Designing a minibinder against an Aquimarina DUF3052 protein

The target is the DUF3052 domain-containing protein from Aquimarina.

Target sequence: MTPLFKKLQLPPFLDEILILNEPEGFCEDLDCLKGVTVKESLIQVSEVDFAVIFVTEKKQIENRIETVYPKLVGDAILWFAYPKKNSKKYTTEINRDYGWGVLGDYNLEPINHVSINTDWNALRFRKISFIKMMTHNKNHSLRETGKEKATGV

Starting binder sequence: GLNLSEEQIDKIAEKLLDIIFEAGKEALEKYGLSGEDFSEYLYKIAPEYKIYKDYVGSLITPDKASIMYRLIERDPEKAKRGIKRILRELQ

This is the structural model for those sequences.
């Protein structure tokens, strides 16, 4: 496990990851990742538990999530990587607060933000169903208050 | 660290899969727990999982336990290989 993939929260029990549209220099980080098979195309995978998707435009977010989402299984870890404002190599309209609205249509919410390197940030998205119930979504509370018996035995 | 044979690793991995799957099934189906709540629930109802915590718990954090449960449900042989990989790395 490398420092970068620890930061990206790669579970140590996973042995396959999906990396899409990575920049040319990123292969050095992938080469250091031992015991993990790296897939670089959606054709190569049927199910995705962990992905990092590099994007530079809002349209790329829309196109990629449309094709990745059907393969995104369980509580999969999904990162979108996008250029930093001060990158000398890349220009983007995307920032931490802009470009991500389409992911709401897929019930994905941002939960973490990290720096990959000098040129790239990454934003993690998670399916709403797996985000901790903190407030105001009371399906189980409705069962307790109206229809579900309290049981001690 | 640990001085486990391959036979011991296989038995421990099988036990962990059973514990996580049965406890997770109950937590998710009856209570709708996910993420960190799921992991905390596992520790309450499966004391055996807590006993194995010193072997794998630092590598399978509460936020990753949800992923492991879904992996067991989907592909238990792949989940078992993942647990055995962790146990071998602790050697």
């Amino acid at each position: 496990m490398t420092p970068l993939f620890k930061k990206l929260q790669l579970p140590p029990f996973l042995d396959e990851i999906l990396i899409l549209n990575e920049p040319e220099g990123f292969c050095e980080d992938l080469d250091c990742l031992k015991g993990v098979t790296v897939k670089e195309s959606l054709i190569q995978v049927s199910e995705v538990d962990f992905a990092v998707i590099f994007v530079t435009e809002k349209k790329q977010i829309e196109n990629r999530i449309e094709t990745v989402y059907p393969k995104l299984v369980g509580d999969a870890i999904l990162w979108f990587a996008y250029p930093k404002k001060n990158s000398k190599k890349y220009t983007t309209e995307i920032n931490r607060d802009y470009g991500w609205g389409v992911l709401g249509d897929y019930n994905l919410e941002p939960i973490n933000h990290v720096s990959i390197n000098t040129d790239w940030n990454a934003l993690r998205f998670r399916k709403i169903s797996f985000i901790k119930m903190m407030t105001h979504n009371k399906n189980h509370s409705l069962r307790e208050t109206g229809k579900e018996k309290a049981t001690g035995v | 660290g640990l001085n486990l044979s391959e036979e011991q690793i296989d038995k421990i991995a099988e036990k962990l899969l059973d514990i996580i799957f049965e406890a997770g099934k109950e937590a998710l189906e009856k209570y709708g727990l996910s993420g960190e709540d799921f992991s905390e629930y596992l520790y309450k109802i499966a004391p055996e999982y807590k006993i194995y915590k010193d072997y794998v718990g630092s590598l399978i954090t509460p936020d990753k336990a949800s992923i492991m449960y879904r992996l067991i449900e989907r592909d238990p042989e792949k989940a078992k290989r993942g647990i055995k990989r962790i146990l071998r790395e602790l050697q």

Every structure and every effect on binding described here comes from computational prediction, not measurement.

Will the target be bound less tightly with isoleucine in place of the binder's Arg74? Yes, less tightly, by prediction. On helix 4, Arg74 forms salt bridges with the target's Glu47 and Asp49 and rests against its Val73. The candidate cannot be placed reliably on the target, plausibly because isoleucine has no charge to offer the acidic pair. The starting sequence remains the working design.

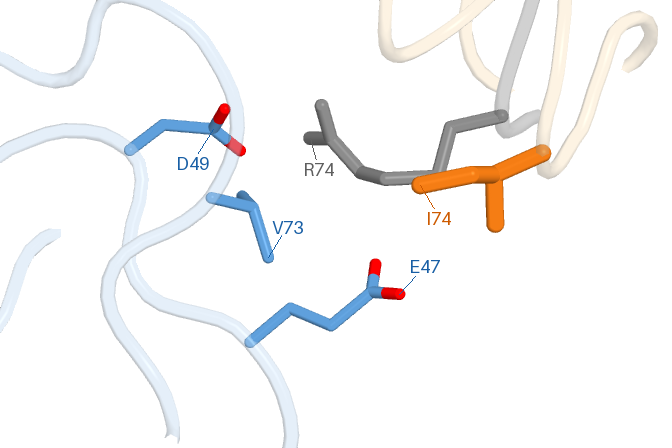
Isoleucine (orange) in place of the binder's Arg74 (gray), overlaid on the earlier pose, with target Glu47, Asp49 and Val73 in blue. Here and below, any dashes link polar atoms that lie close in one sampled model; a bond that most other predictions lack is treated as absent in the text.

Is the interaction likely to be reinforced by tyrosine in place of the binder's Glu36 and aspartate in place of its Leu59? No, it is predicted to be undermined, and neither change is kept. Glu36 on helix 2 has no stable target contact, and Leu59 on helix 3 only grazes the target's Pro12. No dependable binding arrangement emerges, so the contacts cannot say which change is responsible.

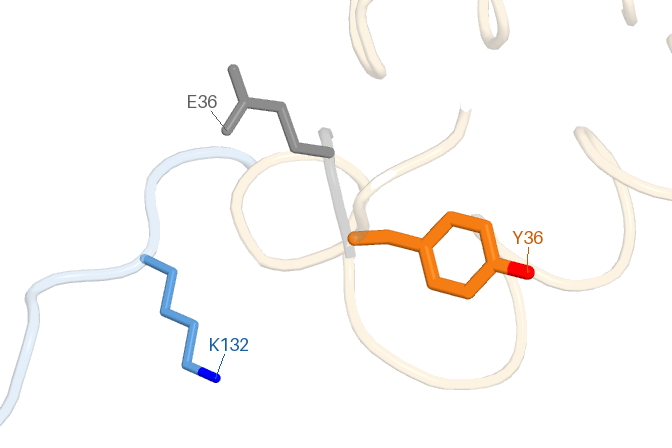
Tyrosine in place of the binder's Glu36, with target Lys132.

Could lysine in place of its Ile45 cost the binder some of its grip? No, the modelled grip stays about as before, and the change is not adopted. Neither side chain at this helix 2 position steadily touches the target. Elsewhere, binder Lys78 meets target Asp15, while binder Ser66 and Arg70 let go of target Asp75 and Phe130, respectively.

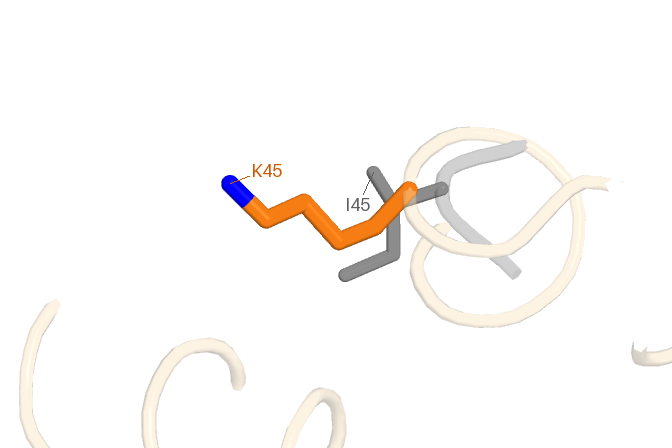
Lysine in place of the binder's Ile45, with the old binder overlaid on the new pose and no target residue near enough to draw.

Is the effect on affinity of tyrosine in place of the binder's Ile60 and asparagine in place of its Arg85 positive, negative, or null? Negative, as computed, so both are dropped. Ile60, in a loop, lies against the target's Phe13, while Arg85 on helix 5 hydrogen-bonds to the target backbone at Leu14 and Gly35. A bulkier ring or a shorter reach might disturb these contacts, but the candidate's placement is too uncertain to tell.

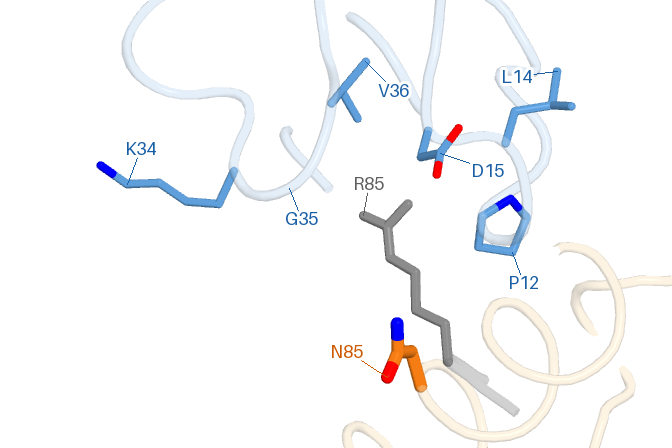
Asparagine in place of the binder's Arg85, with target Pro12, Leu14, Asp15 and Gly35.

Would a binder with lysine in place of Ile45 and methionine in place of Lys64 bind better or worse than the working design? Better, the prediction says, and it becomes the working design. Lys45 still has no steady contact, while Met64 on helix 4 covers the target's Pro11, Pro12 and Phe13, as lysine did. Since Lys45 alone makes little difference, the gain probably comes from methionine, whose uncharged chain may better suit these nonpolar rings.

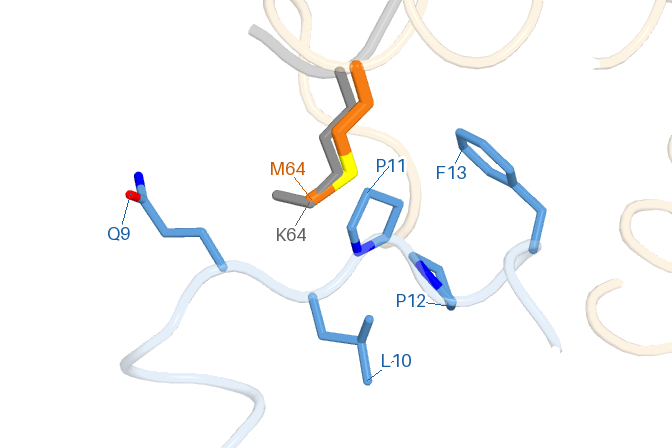
Methionine in place of the binder's Lys64, with target residues Gln9 through Phe13.

Relative to the working design, is a candidate with valine in place of Ile86 a tighter or a looser binder? Tighter, as modelled, and valine is carried forward. Both side chains reach from helix 5 to the target's Pro12 and Phe13. Binder Ile60 now takes over from Met64 against that proline, and binder Ile83 reaches the phenylalanine. The smaller side chain may let its neighbours settle around this target loop.

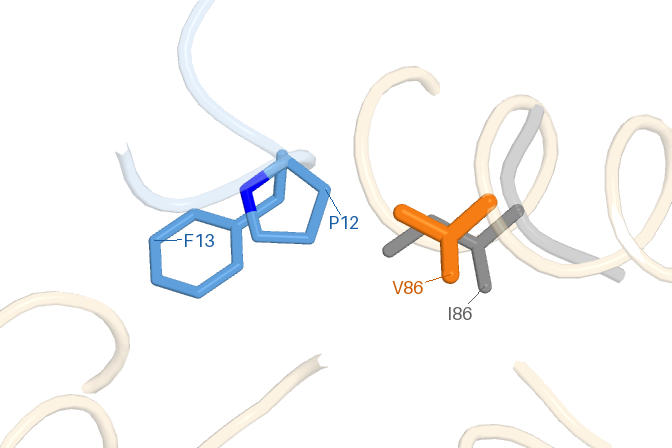
Valine in place of the binder's Ile86, with target Pro12 and Phe13.

Will the target be held less tightly with tryptophan in place of the binder's Ile67 and tyrosine in place of its Arg85? Yes, far less tightly in the prediction, and both are discarded. Ile67 on helix 4 fits against the target's Phe13 and Ile77, and Arg85 hydrogen-bonds to the target backbone from Pro12 to Leu14. Large rings could crowd these sites, but with no trustworthy complex and two changes at once, the cause stays open.

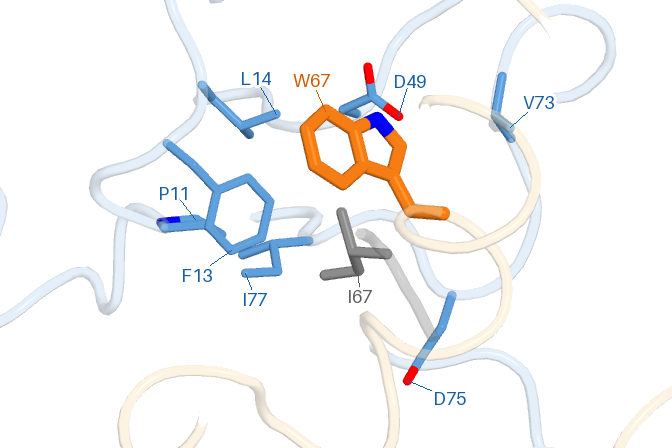
Tryptophan in place of the binder's Ile67, overlaid on the earlier pose, with target Phe13, Asp75 and Ile77.

Is the interaction likely to be strengthened by serine in place of the binder's Arg70 and glutamate in place of its Arg74? No, it is expected to weaken, so both helix 4 arginines stay. Arg70 lies along the target's Val73 and Gly74; in a shifted pose, serine touches Gly74 and bonds to the neighbouring Asp75 backbone. Glu74 puts a negative charge beside the target's Glu47 and Asp49, where arginine made salt bridges. Repulsion is a reasonable explanation, though it is not tested alone.

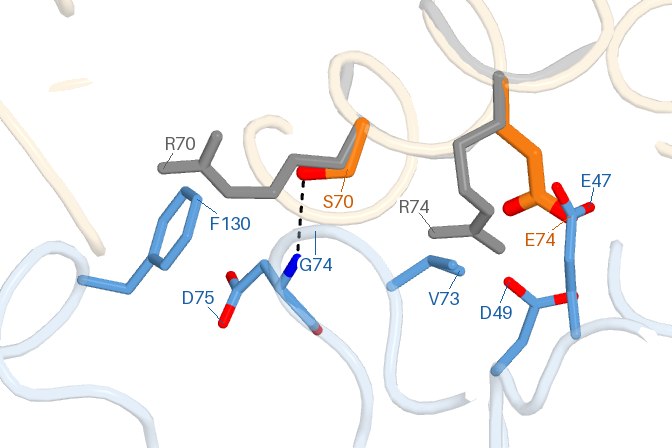
Glutamate and serine in place of the binder's Arg74 and Arg70, shown in the new pose with target Glu47, Asp49, Gly74 and Asp75.

Could asparagine in place of its Ile67 and histidine in place of its Arg74 cost the binder some grip? Yes, the predicted grip loosens greatly, and neither is kept. Asn67 still touches target Phe13 and bonds to the backbone of target Asp75, but loses target Ile77. His74 offers a hydrogen bond to target Glu47 instead of the salt bridges. These new polar bonds seem to be poor substitutes for nonpolar packing and charge pairing.

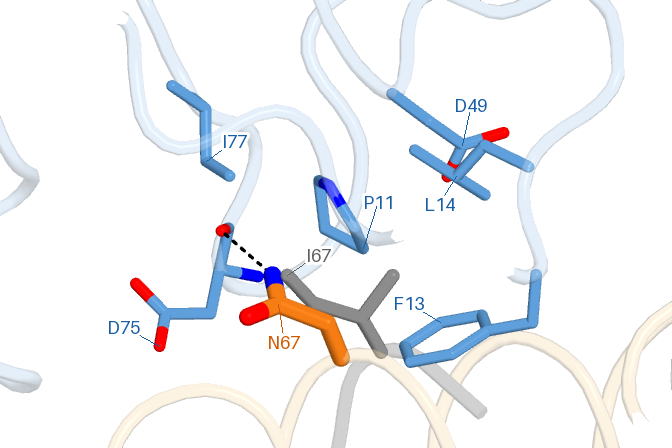
Asparagine in place of the binder's Ile67, with target Phe13, Asp75 and Ile77.

Is the effect on affinity of methionine in place of the binder's Ile67 and isoleucine in place of its Val86 positive, negative, or null? Negative, by prediction, so the working design stands. Met67 keeps the target's Phe13 and Ile77 and adds its Pro11 and Leu14. Ile86 touches the same residues as valine, but the contacts that binder Ile60 and Ile83 gained with valine disappear. Undoing that earlier improvement may account for the loss.

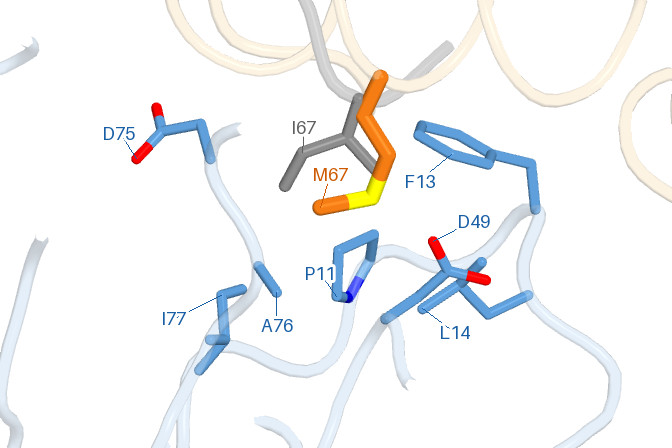
Methionine in place of the binder's Ile67, with target Pro11, Phe13, Leu14 and Ile77.

Would a binder with leucine in place of Ile83 and methionine in place of Val86 bind better or worse than the working design? Far worse, as computed, and it is set aside. Both helix 5 positions lose the target's Phe13: Leu83 has no lasting contact, and Met86 retains only target Pro12. All these side chains are hydrophobic, which suggests that shape matters here as well.

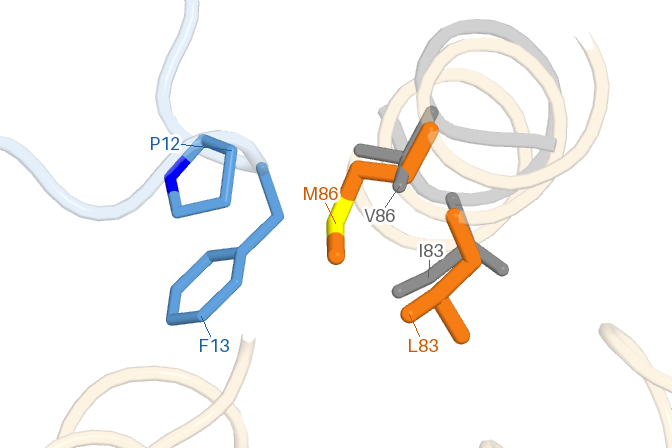
Methionine and leucine in place of the binder's Val86 and Ile83, with target Pro12 and Phe13.

Compared with the working design, is a candidate with phenylalanine in place of Arg85 a tighter or a looser binder? Neither; predicted affinity is about the same, and arginine stays. The ring gives up the hydrogen bonds to the target backbone from Pro12 to Leu14 and leans on target Gly35. Either that packing compensates, or the bonds contribute little.

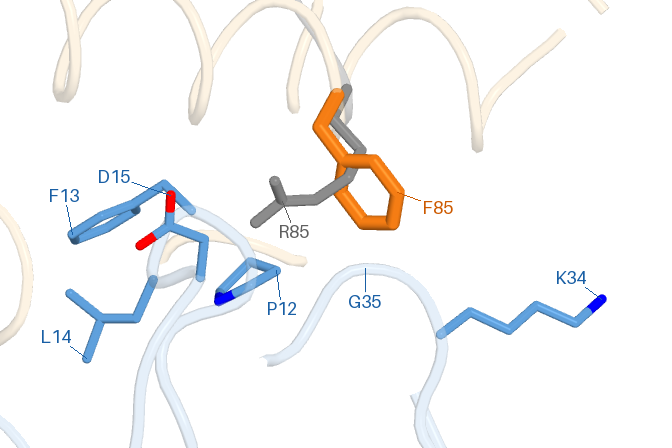
Phenylalanine in place of the binder's Arg85, with target Pro12, Phe13, Leu14 and Gly35.

Will the target be bound less tightly with tyrosine in place of the binder's Ile67 and asparagine in place of its Arg85? Yes, modelled binding is weaker, and both are dropped. The binder shifts, and Tyr67 keeps the target's Phe13 but trades its Ile77 for Leu14 and Asp75. Asn85 loses arginine's backbone bonds and merely brushes target Asp15. Either change could be responsible.

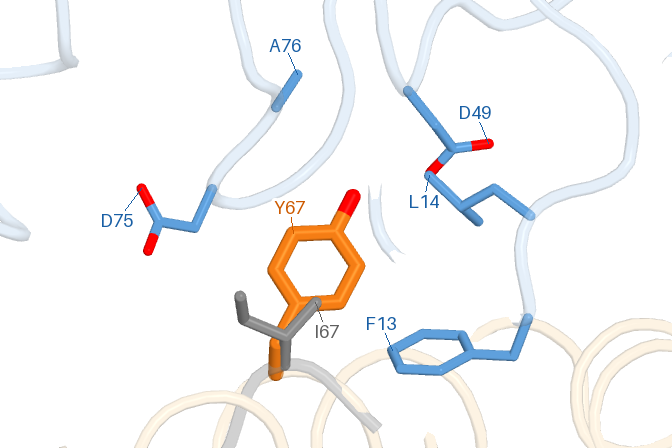
Tyrosine in place of the binder's Ile67, shown in the new pose with target Phe13, Leu14 and Asp75.

Is the interaction likely to be reinforced by asparagine in place of the binder's Asp37 and methionine in place of its Ile67? No, it is predicted to stay much as it is, and neither is adopted. On helix 2, Asn37 loses aspartate's salt bridge to target Lys132. With the pose shifted, Met67 adds the target's Pro11, Leu14 and Ala76 to isoleucine's contacts. The two effects may cancel, or both may be small.

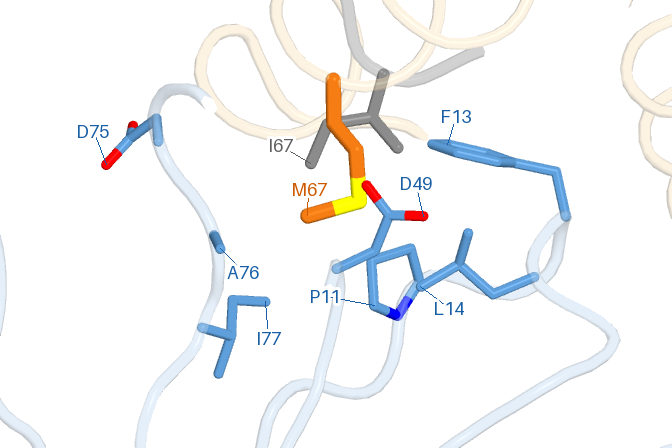
Methionine in place of the binder's Ile67, with target Pro11, Phe13, Leu14, Ala76 and Ile77.

Could tyrosines in place of both its Glu36 and its Pro47 cost the binder some of its grip? No, the computed grip tightens greatly, and both helix 2 changes join the working design. Glu36, which by now forms a salt bridge with target Arg126, gives way to a residue that lies against the target's Phe130, Ile131 and Lys132 and makes a backbone-to-backbone hydrogen bond with its Ser129. Binder Ser39 also gains a hydrogen bond to target Asp75.

Tyr47 has no steady target contact, but replacing a proline could alter the helix, so the credit belongs to the pair. Tyr36 also appears in the unsuccessful earlier candidate with Asp59, suggesting that its value depends on the rest of the binder.

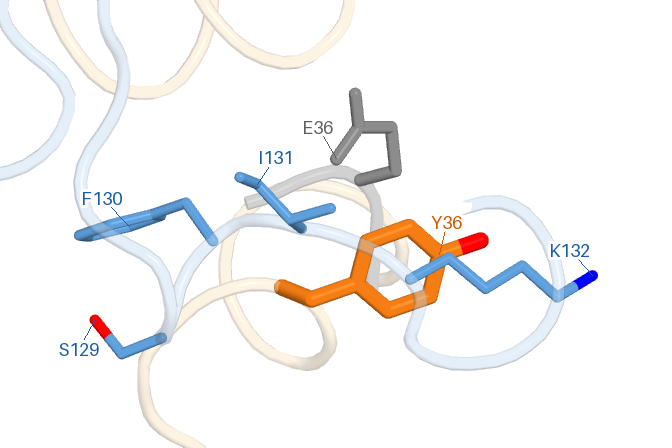
Tyrosine in place of the binder's Glu36, shown in the new pose with target Ser129, Phe130, Ile131 and Lys132.

Is the effect on affinity of arginine in place of the binder's Ser66 positive, negative, or null? Strongly negative, by prediction, so serine stays. From helix 4, Ser66 only skims the target's Asp75 and Phe130, whereas arginine presses against both. Meanwhile binder Ser39, Leu71 and Lys78 lose their respective contacts with target Asp75, Phe13 and Glu16. The long side chain may disturb the surrounding fit despite having an acidic neighbour.

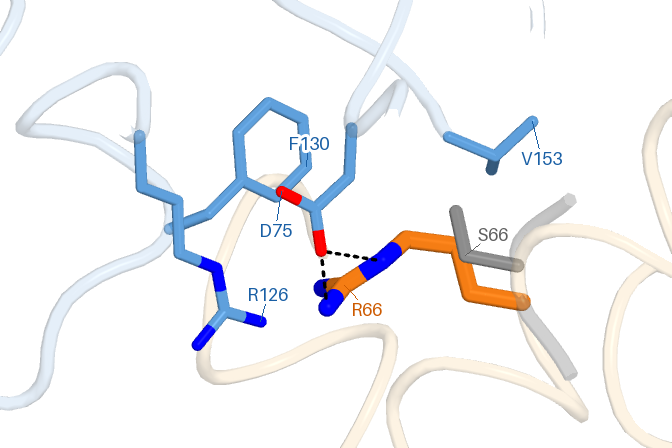
Arginine in place of the binder's Ser66, with target Asp75, Arg126 and Phe130.

The best design overall carries Tyr36, Lys45, Tyr47, Met64 and Val86. It is predicted to bind far better than the starting design, and its interface is modelled with confidence.

Final binder sequence: GLNLSEEQIDKIAEKLLDIIFEAGKEALEKYGLSGYDFSEYLYKKAYEYKIYKDYVGSLITPDMASIMYRLIERDPEKAKRGIKRVLRELQ

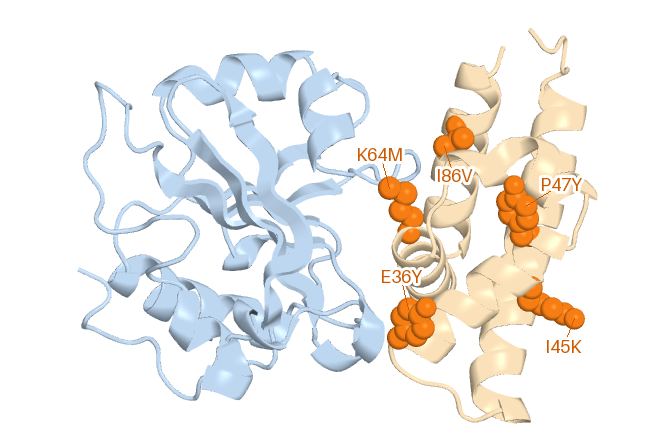
The whole final complex, with the target pale blue, the binder pale orange and the side chains that differ from the start as orange spheres.

What does this target want from a binder? The predictions favor a nonpolar cradle around the target's Phe13 and nearby prolines, built from binder Ile60, Met64, Ile67, Met68, Leu71 and Val86. They prefer methionine to lysine at binder position 64, and valine to isoleucine at 86. At 67, isoleucine serves and methionine appears tolerable, while aromatic or polar replacements fare poorly, though always alongside a second change.

Around that cradle, the predictions favor positive binder side chains facing target acids: Arg70 and Arg74 by the Glu47 and Asp49 patch, and Lys78 by Asp15 and Glu16. Binder Asp63 pairs with target Arg124, and binder Ser39 bonds to target Asp75. Binder Arg85 reaches the target backbone, although phenylalanine does about as well there. Binder Tyr36, introduced together with Tyr47, extends the interface along the target's Ser129 to Lys132. The predictions argue against removing the binder's positive charge at 74, putting arginine at 66, or combining leucine at 83 with methionine at 86.